Engineer: The target is a response regulatory domain-containing protein from Pseudodesulfovibrio.

Target sequence: MNVVNCSILIVDDSEDFLNLLLTYLDDTGCTVAVARDGEDAVDLCERKRFDLIIMDIIMPLMDGVDAIRAIRRMEAQTRRSPTPILAISGEGSLQTGVDSMDAGATRMLVKPITGQDLQSTVMEMMGKTTR

Starting minibinder sequence: SNVEGPEELLELALEAIEEANRAMAAGDDELTDEKIRVIAKTIRVVREPPLSPRAKELLAEVERKFAALKRAYGA

In silico complex, binder last:
Amino acid sequence: MNVVNCSILIVDDSEDFLNLLLTYLDDTGCTVAVARDGEDAVDLCERKRFDLIIMDIIMPLMDGVDAIRAIRRMEAQTRRSPTPILAISGEGSLQTGVDSMDAGATRMLVKPITGQDLQSTVMEMMGKTTR
Amino acid sequence: SNVEGPEELLELALEAIEEANRAMAAGDDELTDEKIRVIAKTIRVVREPPLSPRAKELLAEVERKFAALKRAYGA
Repeated sequence: MNVVNCSILIVDDSEDFLNLLLTYLDDTGCTVAVARDGEDAVDLCERKRFDLIIMDIIMPLMDGVDAIRAIRRMEAQTRRSPTPILAISGEGSLQTGVDSMDAGATRMLVKPITGQDLQSTVMEMMGKTTR
Repeated sequence: SNVEGPEELLELALEAIEEANRAMAAGDDELTDEKIRVIAKTIRVVREPPLSPRAKELLAEVERKFAALKRAYGA
């Protein structure tokens, strides 16, 4: 399935994982932008509207949840519809899932993830551009 | 099955209720309290978006079992 004229923002400071995500998304045809931290992500979202945000909330990077909150705050202040946010986590505990959703994530993928899981989730979320 | 949304969180909440019941039976109040807090938060958070029919059924089951857990623990 082709998603024409789609734009994705990936927020991740891990070079290896970022390269993996880029590889998995290569055949979607979407334009992909990268932010290395939450402040960069908010700056990019202020300048451009994305159809989907992929947020890696790795345990040592506690600012991933804060980045989600900051994006939601910026969207509310600028009266934008919430952009779908896919959180990616190294743990699938109930606490992590609930905290991510409470911060404003739309869905969560738990590592390890496959290209198929990522692509199918992205396509499902891109099919609905509003919440 | 790596995707988590409201249905998956509610399924995990059912497991957390069973864990809380076991912790309560073992006299582990700290773990019981921890599970009660996360279950309560789950119920609040999953209500924010519109729910699928399956998520509504799961939510109703979670609420019934959670009420029973709270009565047994906090009564």

Analyst: Every structure and outcome here is a computed prediction, not a laboratory measurement.

Engineer: If we make N2Y, K41Y and T42I in the binder, do we lose affinity?

Analyst: Yes, predicted affinity falls sharply. In the parent sequence, loop residue N2 hydrogen-bonds to the backbone of target V110 and P112. On the binder's second helix, K41 forms salt bridges with target D99 and D102, and T42 rests against target V98. The mutant cannot be placed reliably on the target. Losing the lysine's charge is a plausible cause, but any of the three mutations could contribute. None is kept.

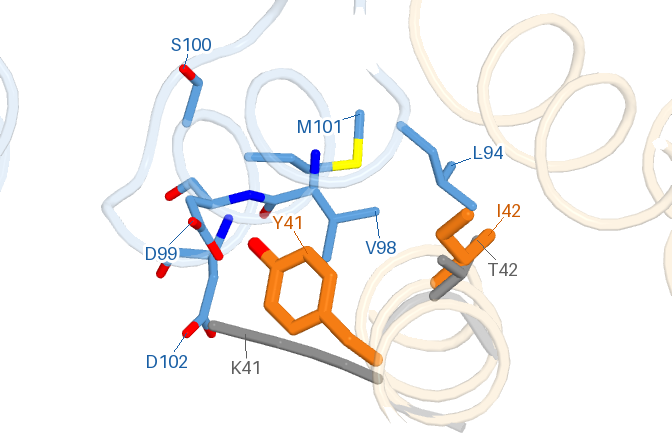
Binder K41Y and T42I are overlaid on the parent's pose near target V98, D99 and D102, with old side chains gray, new ones orange and target residues blue. These views use one predicted model apiece and draw its polar contacts as dashes; some don't hold up in repeat predictions, and the text doesn't count them.

Engineer: Briefly, what does L31V do to binding?

Analyst: It has essentially no predicted effect. Neither side chain at this second-helix position makes lasting contact with the target. Binder E48 now comes near the similarly charged target D102, at no evident cost. The parent sequence stays.

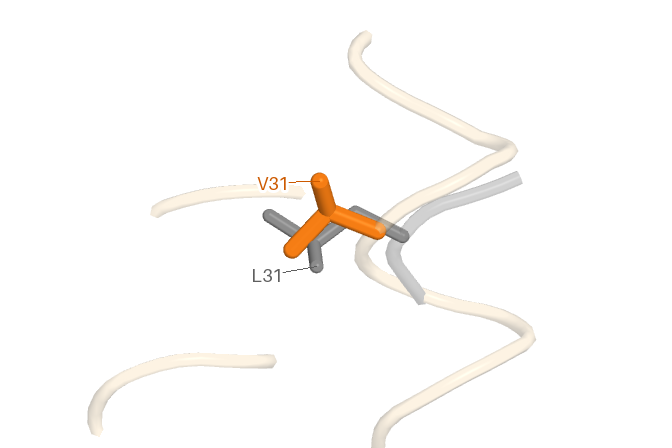
Binder L31V is shown, with no target residue near enough to draw.

Engineer: Does P6R leave binding unchanged?

Analyst: No, modelled binding drops a long way. P6, in the binder's first helix, lies against target M101, whereas arginine finds no stable partner. Binder L9 gains contact with target M108, but binder N2 loses its hydrogen bonds to target V110 and P112. Proline's rigid ring may help position the preceding loop as well as cover the methionine. We keep P6.

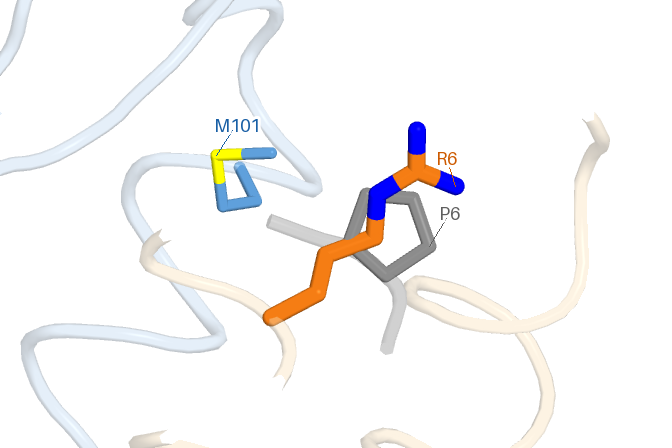
Binder P6R is shown beside target M101.

Engineer: After P49K and A72R, does the binder attach better than before?

Analyst: Yes, it is predicted to attach better. Loop residue P49 has no consistent target contact, but lysine reaches target M101, probably laying its long hydrocarbon stem against the methionine. Position 72, in the third helix, makes no regular contact before or after. That makes K49 the likelier contributor, though neither mutation is tested alone. Both enter the parent sequence.

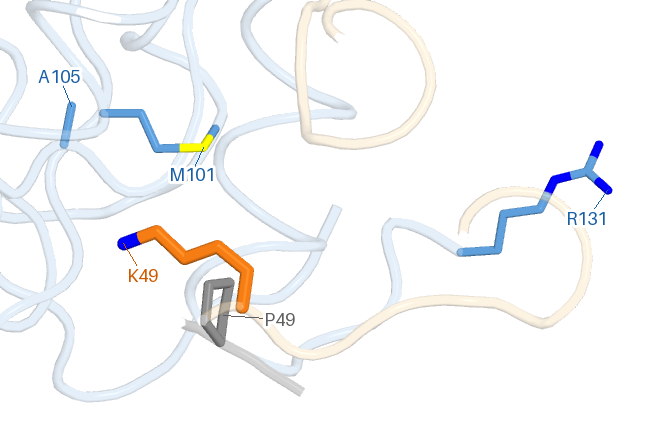
Binder P49K is shown with target M101, A105 and R131.

Engineer: If we make E4W, do we lose affinity?

Analyst: No, we gain predicted affinity. In the binder's N-terminal loop, E4 touches the target strand residue M108 and shares a backbone hydrogen bond with it. Tryptophan preserves both interactions and also lies against target G92, S93 and V110. Its broad ring seems to cover this uncharged patch better than glutamate can. W4 is carried forward.

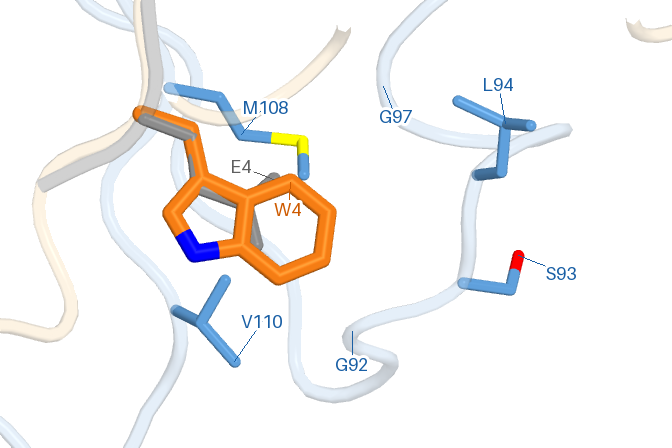
Binder E4W is shown among target G92, S93, M108 and V110.

Engineer: In short, how do K41L, V45A and K49D affect binding?

Analyst: They impair it severely in the prediction. Binder L41 loses the salt bridges to target D99 and D102 and only grazes V98. On the same helix, V45 contacts target V98, M101 and D102, while alanine reaches only M101. Binder D49 gives up the lysine's packing against M101 and its hydrogen bond to that residue's backbone. Binder L9 also slips off target L94 and V98. Charge pairing and nonpolar packing go together, so their costs cannot be separated. The parent sequence stands.

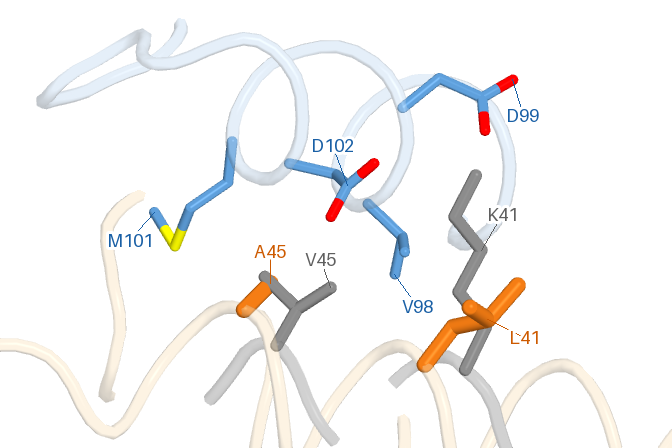
Binder K41L and V45A are shown with target V98, D99, M101 and D102.

Engineer: Does R22E leave binding unchanged?

Analyst: Yes, computed binding is about the same. This first-helix position has no persistent target contact with either charge, which probably explains the tolerance. We retain R22.

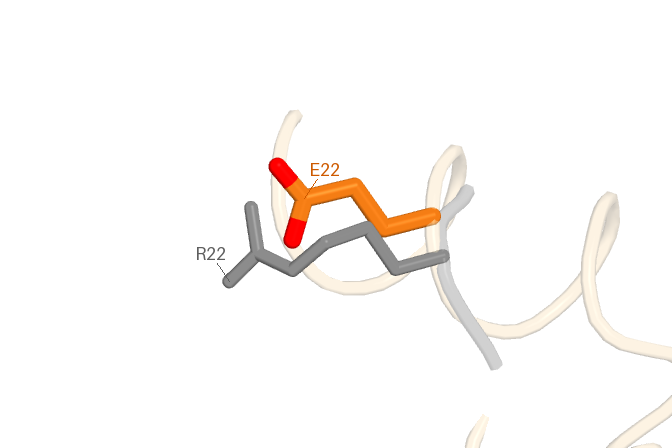
Binder R22E is shown, with no target residue within drawing range.

Engineer: Does the binder hold the target better with L12F?

Analyst: No, it is expected to hold about as before. Leucine and phenylalanine both reach from the first helix to target L94, and the larger ring finds no additional partner. L12 stays in the parent sequence.

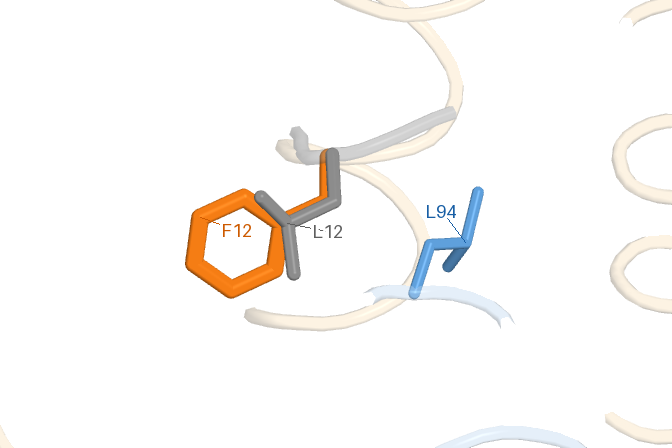
Binder L12F is shown next to target L94.

Engineer: Do W4Q, V38G and V45I together cost us affinity?

Analyst: Yes, predicted affinity falls steeply. Binder Q4 still engages target M108 and V110, but trades the ring's packing over G92 and S93 for a hydrogen bond to the G92 backbone. Second-helix V38 sits against target L94 and Q95, whereas glycine scarcely reaches L94 and may also loosen the helix. Binder I45 keeps valine's partners, while K49 loses its hydrogen bond to target M101. Reduced packing at positions 4 and 38 is a reasonable suspect, without clearing I45. The mutant is dropped.

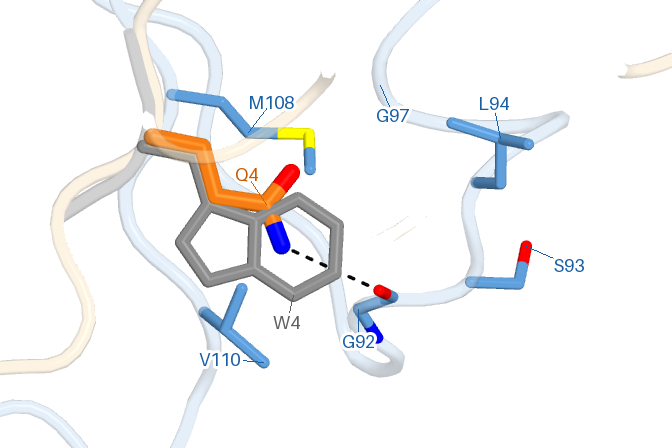
Binder W4Q is shown with target G92, S93, M108 and V110.

Engineer: Briefly, what happens to binding with P6Q, L9M and L12M?

Analyst: Modelled binding weakens. First-helix L9 nestles among target L94, G97, V98 and M101, and methionine keeps all but M101. Binder Q6 only brushes M101, and K49 loses its hydrogen bond there. Binder M12 still meets target L94. The shared theme suggests a poorer grip on M101, though no single mutation can be blamed. The parent sequence is unchanged.

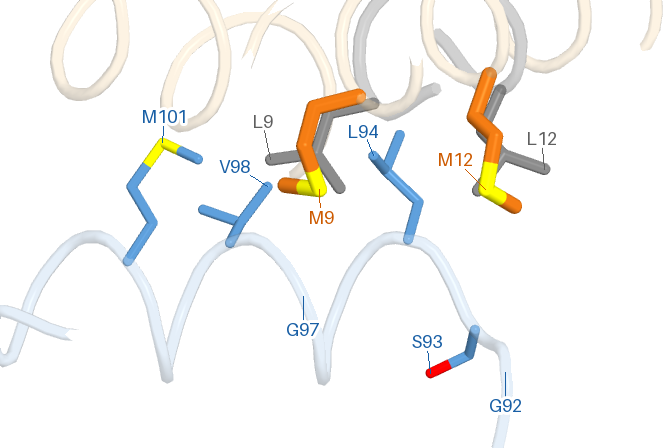
Binder L9M and L12M are shown with target L94, G97, V98 and M101.

Engineer: Is binding the same after W4Y, L12G and K41R?

Analyst: No, predicted binding goes down. Binder Y4 keeps most of tryptophan's contacts and hydrogen-bonds to the backbone of target G92, but loses S93. Binder G12 hardly touches target L94. R41 preserves the salt bridges to target D99 and D102. A smaller ring or a flexible glycine within the first helix could account for the decline, but the effects are entangled. None of these is adopted.

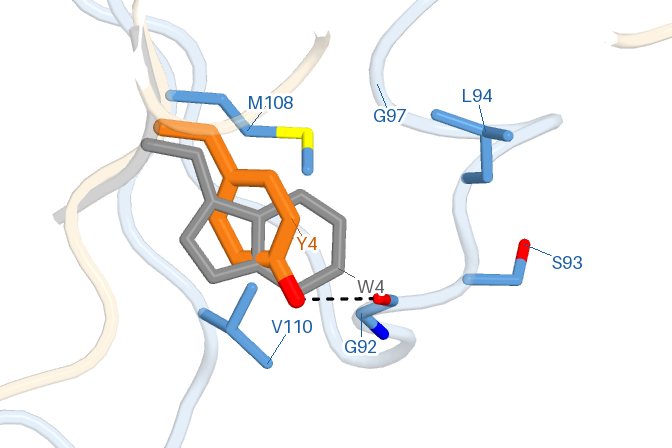
Binder W4Y is shown near target G92, S93, M108 and V110.

Engineer: With V3S, L12R and T32V, does the binder attach better?

Analyst: Yes, computed attachment improves. Binder V3 leans on target L109, and serine keeps that contact while adding packing and hydrogen bonds with target R107, including through its own backbone. Binder N2 loses its backbone pairing with target V110 and now meets D117. Binder R12 only skims target G92 and L94, and second-helix position 32 makes no lasting contact either way. The new bonds to the strand may outweigh the lost leucine packing, although S3 is not tested alone. All three join the parent sequence.

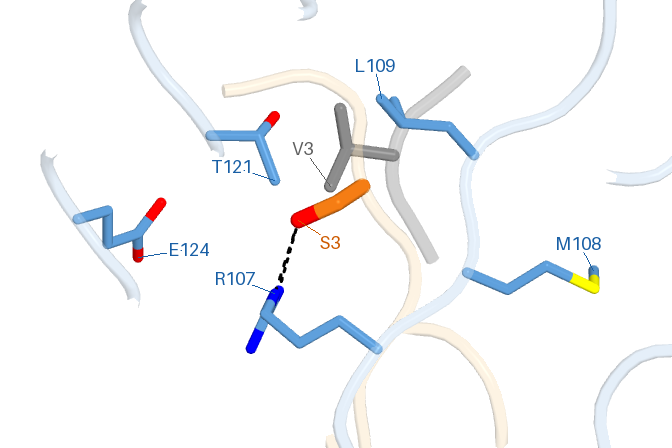
Binder V3S is shown alongside target R107, M108 and L109.

Engineer: If we make G5A, do we lose affinity?

Analyst: Yes, predicted affinity falls. This loop glycine lightly touches target M101 and R107. Alanine grazes only M101, and binder S3 loses its backbone hydrogen bond to R107. Glycine may permit a loop shape that alanine disfavors, so even a residue with little direct contact can matter. G5 stays.

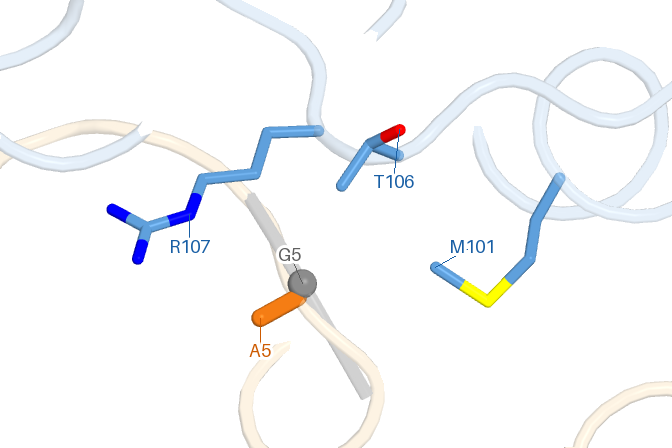
Binder G5A is shown with target M101, T106 and R107.

Engineer: In brief, what does V38I do to binding?

Analyst: It makes little predicted difference. Isoleucine keeps valine's contacts with target L94 and Q95 and adds V98. There appears to be room for the extra carbon, but no clear reward. The parent sequence keeps V38.

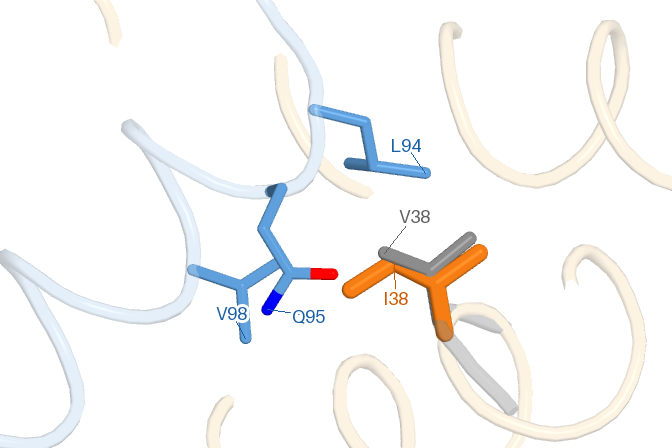
Binder V38I is shown with target L94, Q95 and V98.

Engineer: Do P6R and K41E leave binding unchanged?

Analyst: No, expected binding is far weaker, and no dependable bound arrangement emerges. In the parent's pose, binder E41 would face the acidic target residues D99 and D102, presumably replacing attraction with repulsion. However, P6R is already very damaging alone in an earlier background, so the charge reversal's share is unknown. Neither is kept.

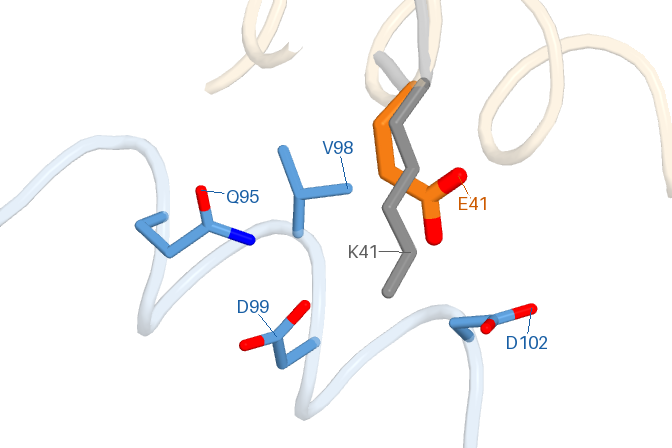
Binder K41E is overlaid on the parent's pose near target Q95, V98, D99 and D102.

Engineer: Does the binder attach better after S3W and P6M?

Analyst: No, it is predicted to attach less well. Binder W3 lies against target R107, L109 and T121 but lacks serine's hydrogen bonds to R107. Binder M6 still touches target M101, yet K49 loses its hold on that residue and L9 parts from target L94. Either larger side chain might disturb the fit of its neighbors. We stay with the parent sequence.

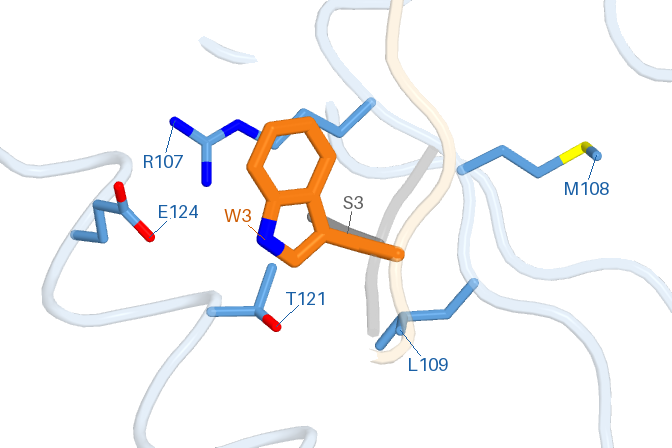
Binder S3W is shown with target R107, L109 and T121.

Engineer: If we make L9R and A16M, does affinity suffer?

Analyst: Yes, predicted affinity drops greatly, and the mutant has no trustworthy pose. Binder L9 occupies the nonpolar patch of target L94, G97, V98 and M101, while A16, further along the first helix, just brushes L94. Putting a charge into that patch is the likelier problem, though M16 could contribute. Both are discarded.

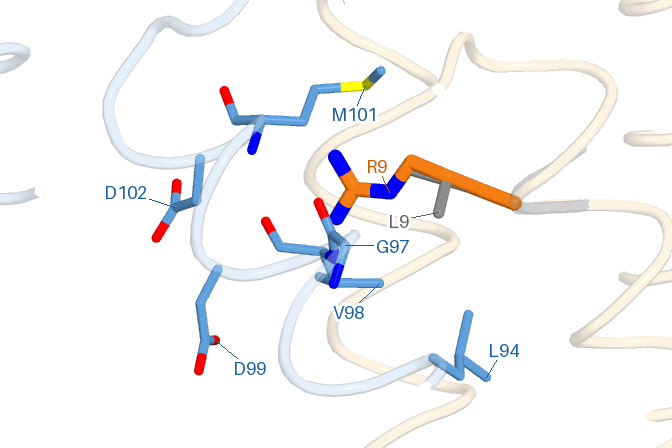
Binder L9R is overlaid on the parent's pose among target L94, G97, V98 and M101.

Engineer: Which design is best overall?

Analyst: The one carrying V3S, E4W, L12R, T32V, P49K and A72R. Its interface is modelled with confidence, and it is predicted to bind far better than the start.

Final sequence: SNSWGPEELLERALEAIEEANRAMAAGDDELVDEKIRVIAKTIRVVREKPLSPRAKELLAEVERKFAALKRRYGA

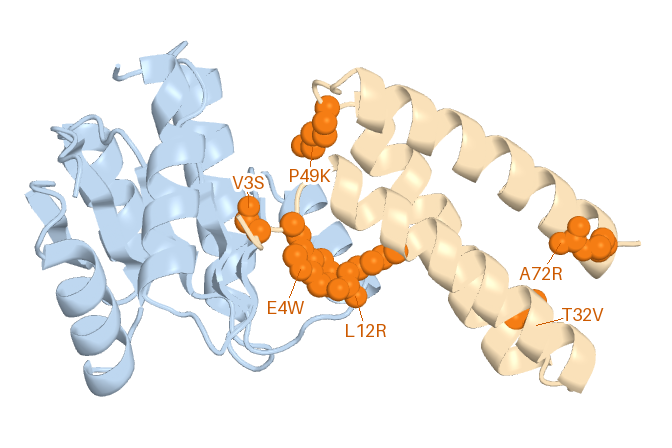
The whole final complex is shown with the target pale blue, the binder pale orange and side chains that differ from the start as orange spheres.

Engineer: What does this target want from a binder?

Analyst: The predictions favor an N-terminal loop fitted along the target's strand. Small, polar S3 hydrogen-bonds to target R107, while the large aromatic W4 pairs with the backbone of target M108 and covers G92, S93, G97 and V110. Glycine is preferred to alanine at binder position 5. Binder S1 and N2 add hydrogen bonds to target E124 and D117, respectively.

Against the target helix bearing L94, V98 and M101, they favor compact, mostly nonpolar side chains: binder P6, L9, V38 or I38, T42 and V45. Binder position 41 supplies a positive charge for target D99 and D102, and a long lysine at 49 reaches target M101. Support for several of these comes only from combined mutations.

The predictions argue against replacing binder P6, putting a charge at 9, removing the positive charge at 41, or shrinking 4, 38 and 45. Position 12 appears more forgiving, and the changes at 22 and 31 make little difference. Extra bulk alone is not favored: it pays at position 4, where it covers new surface while preserving the backbone hydrogen bond.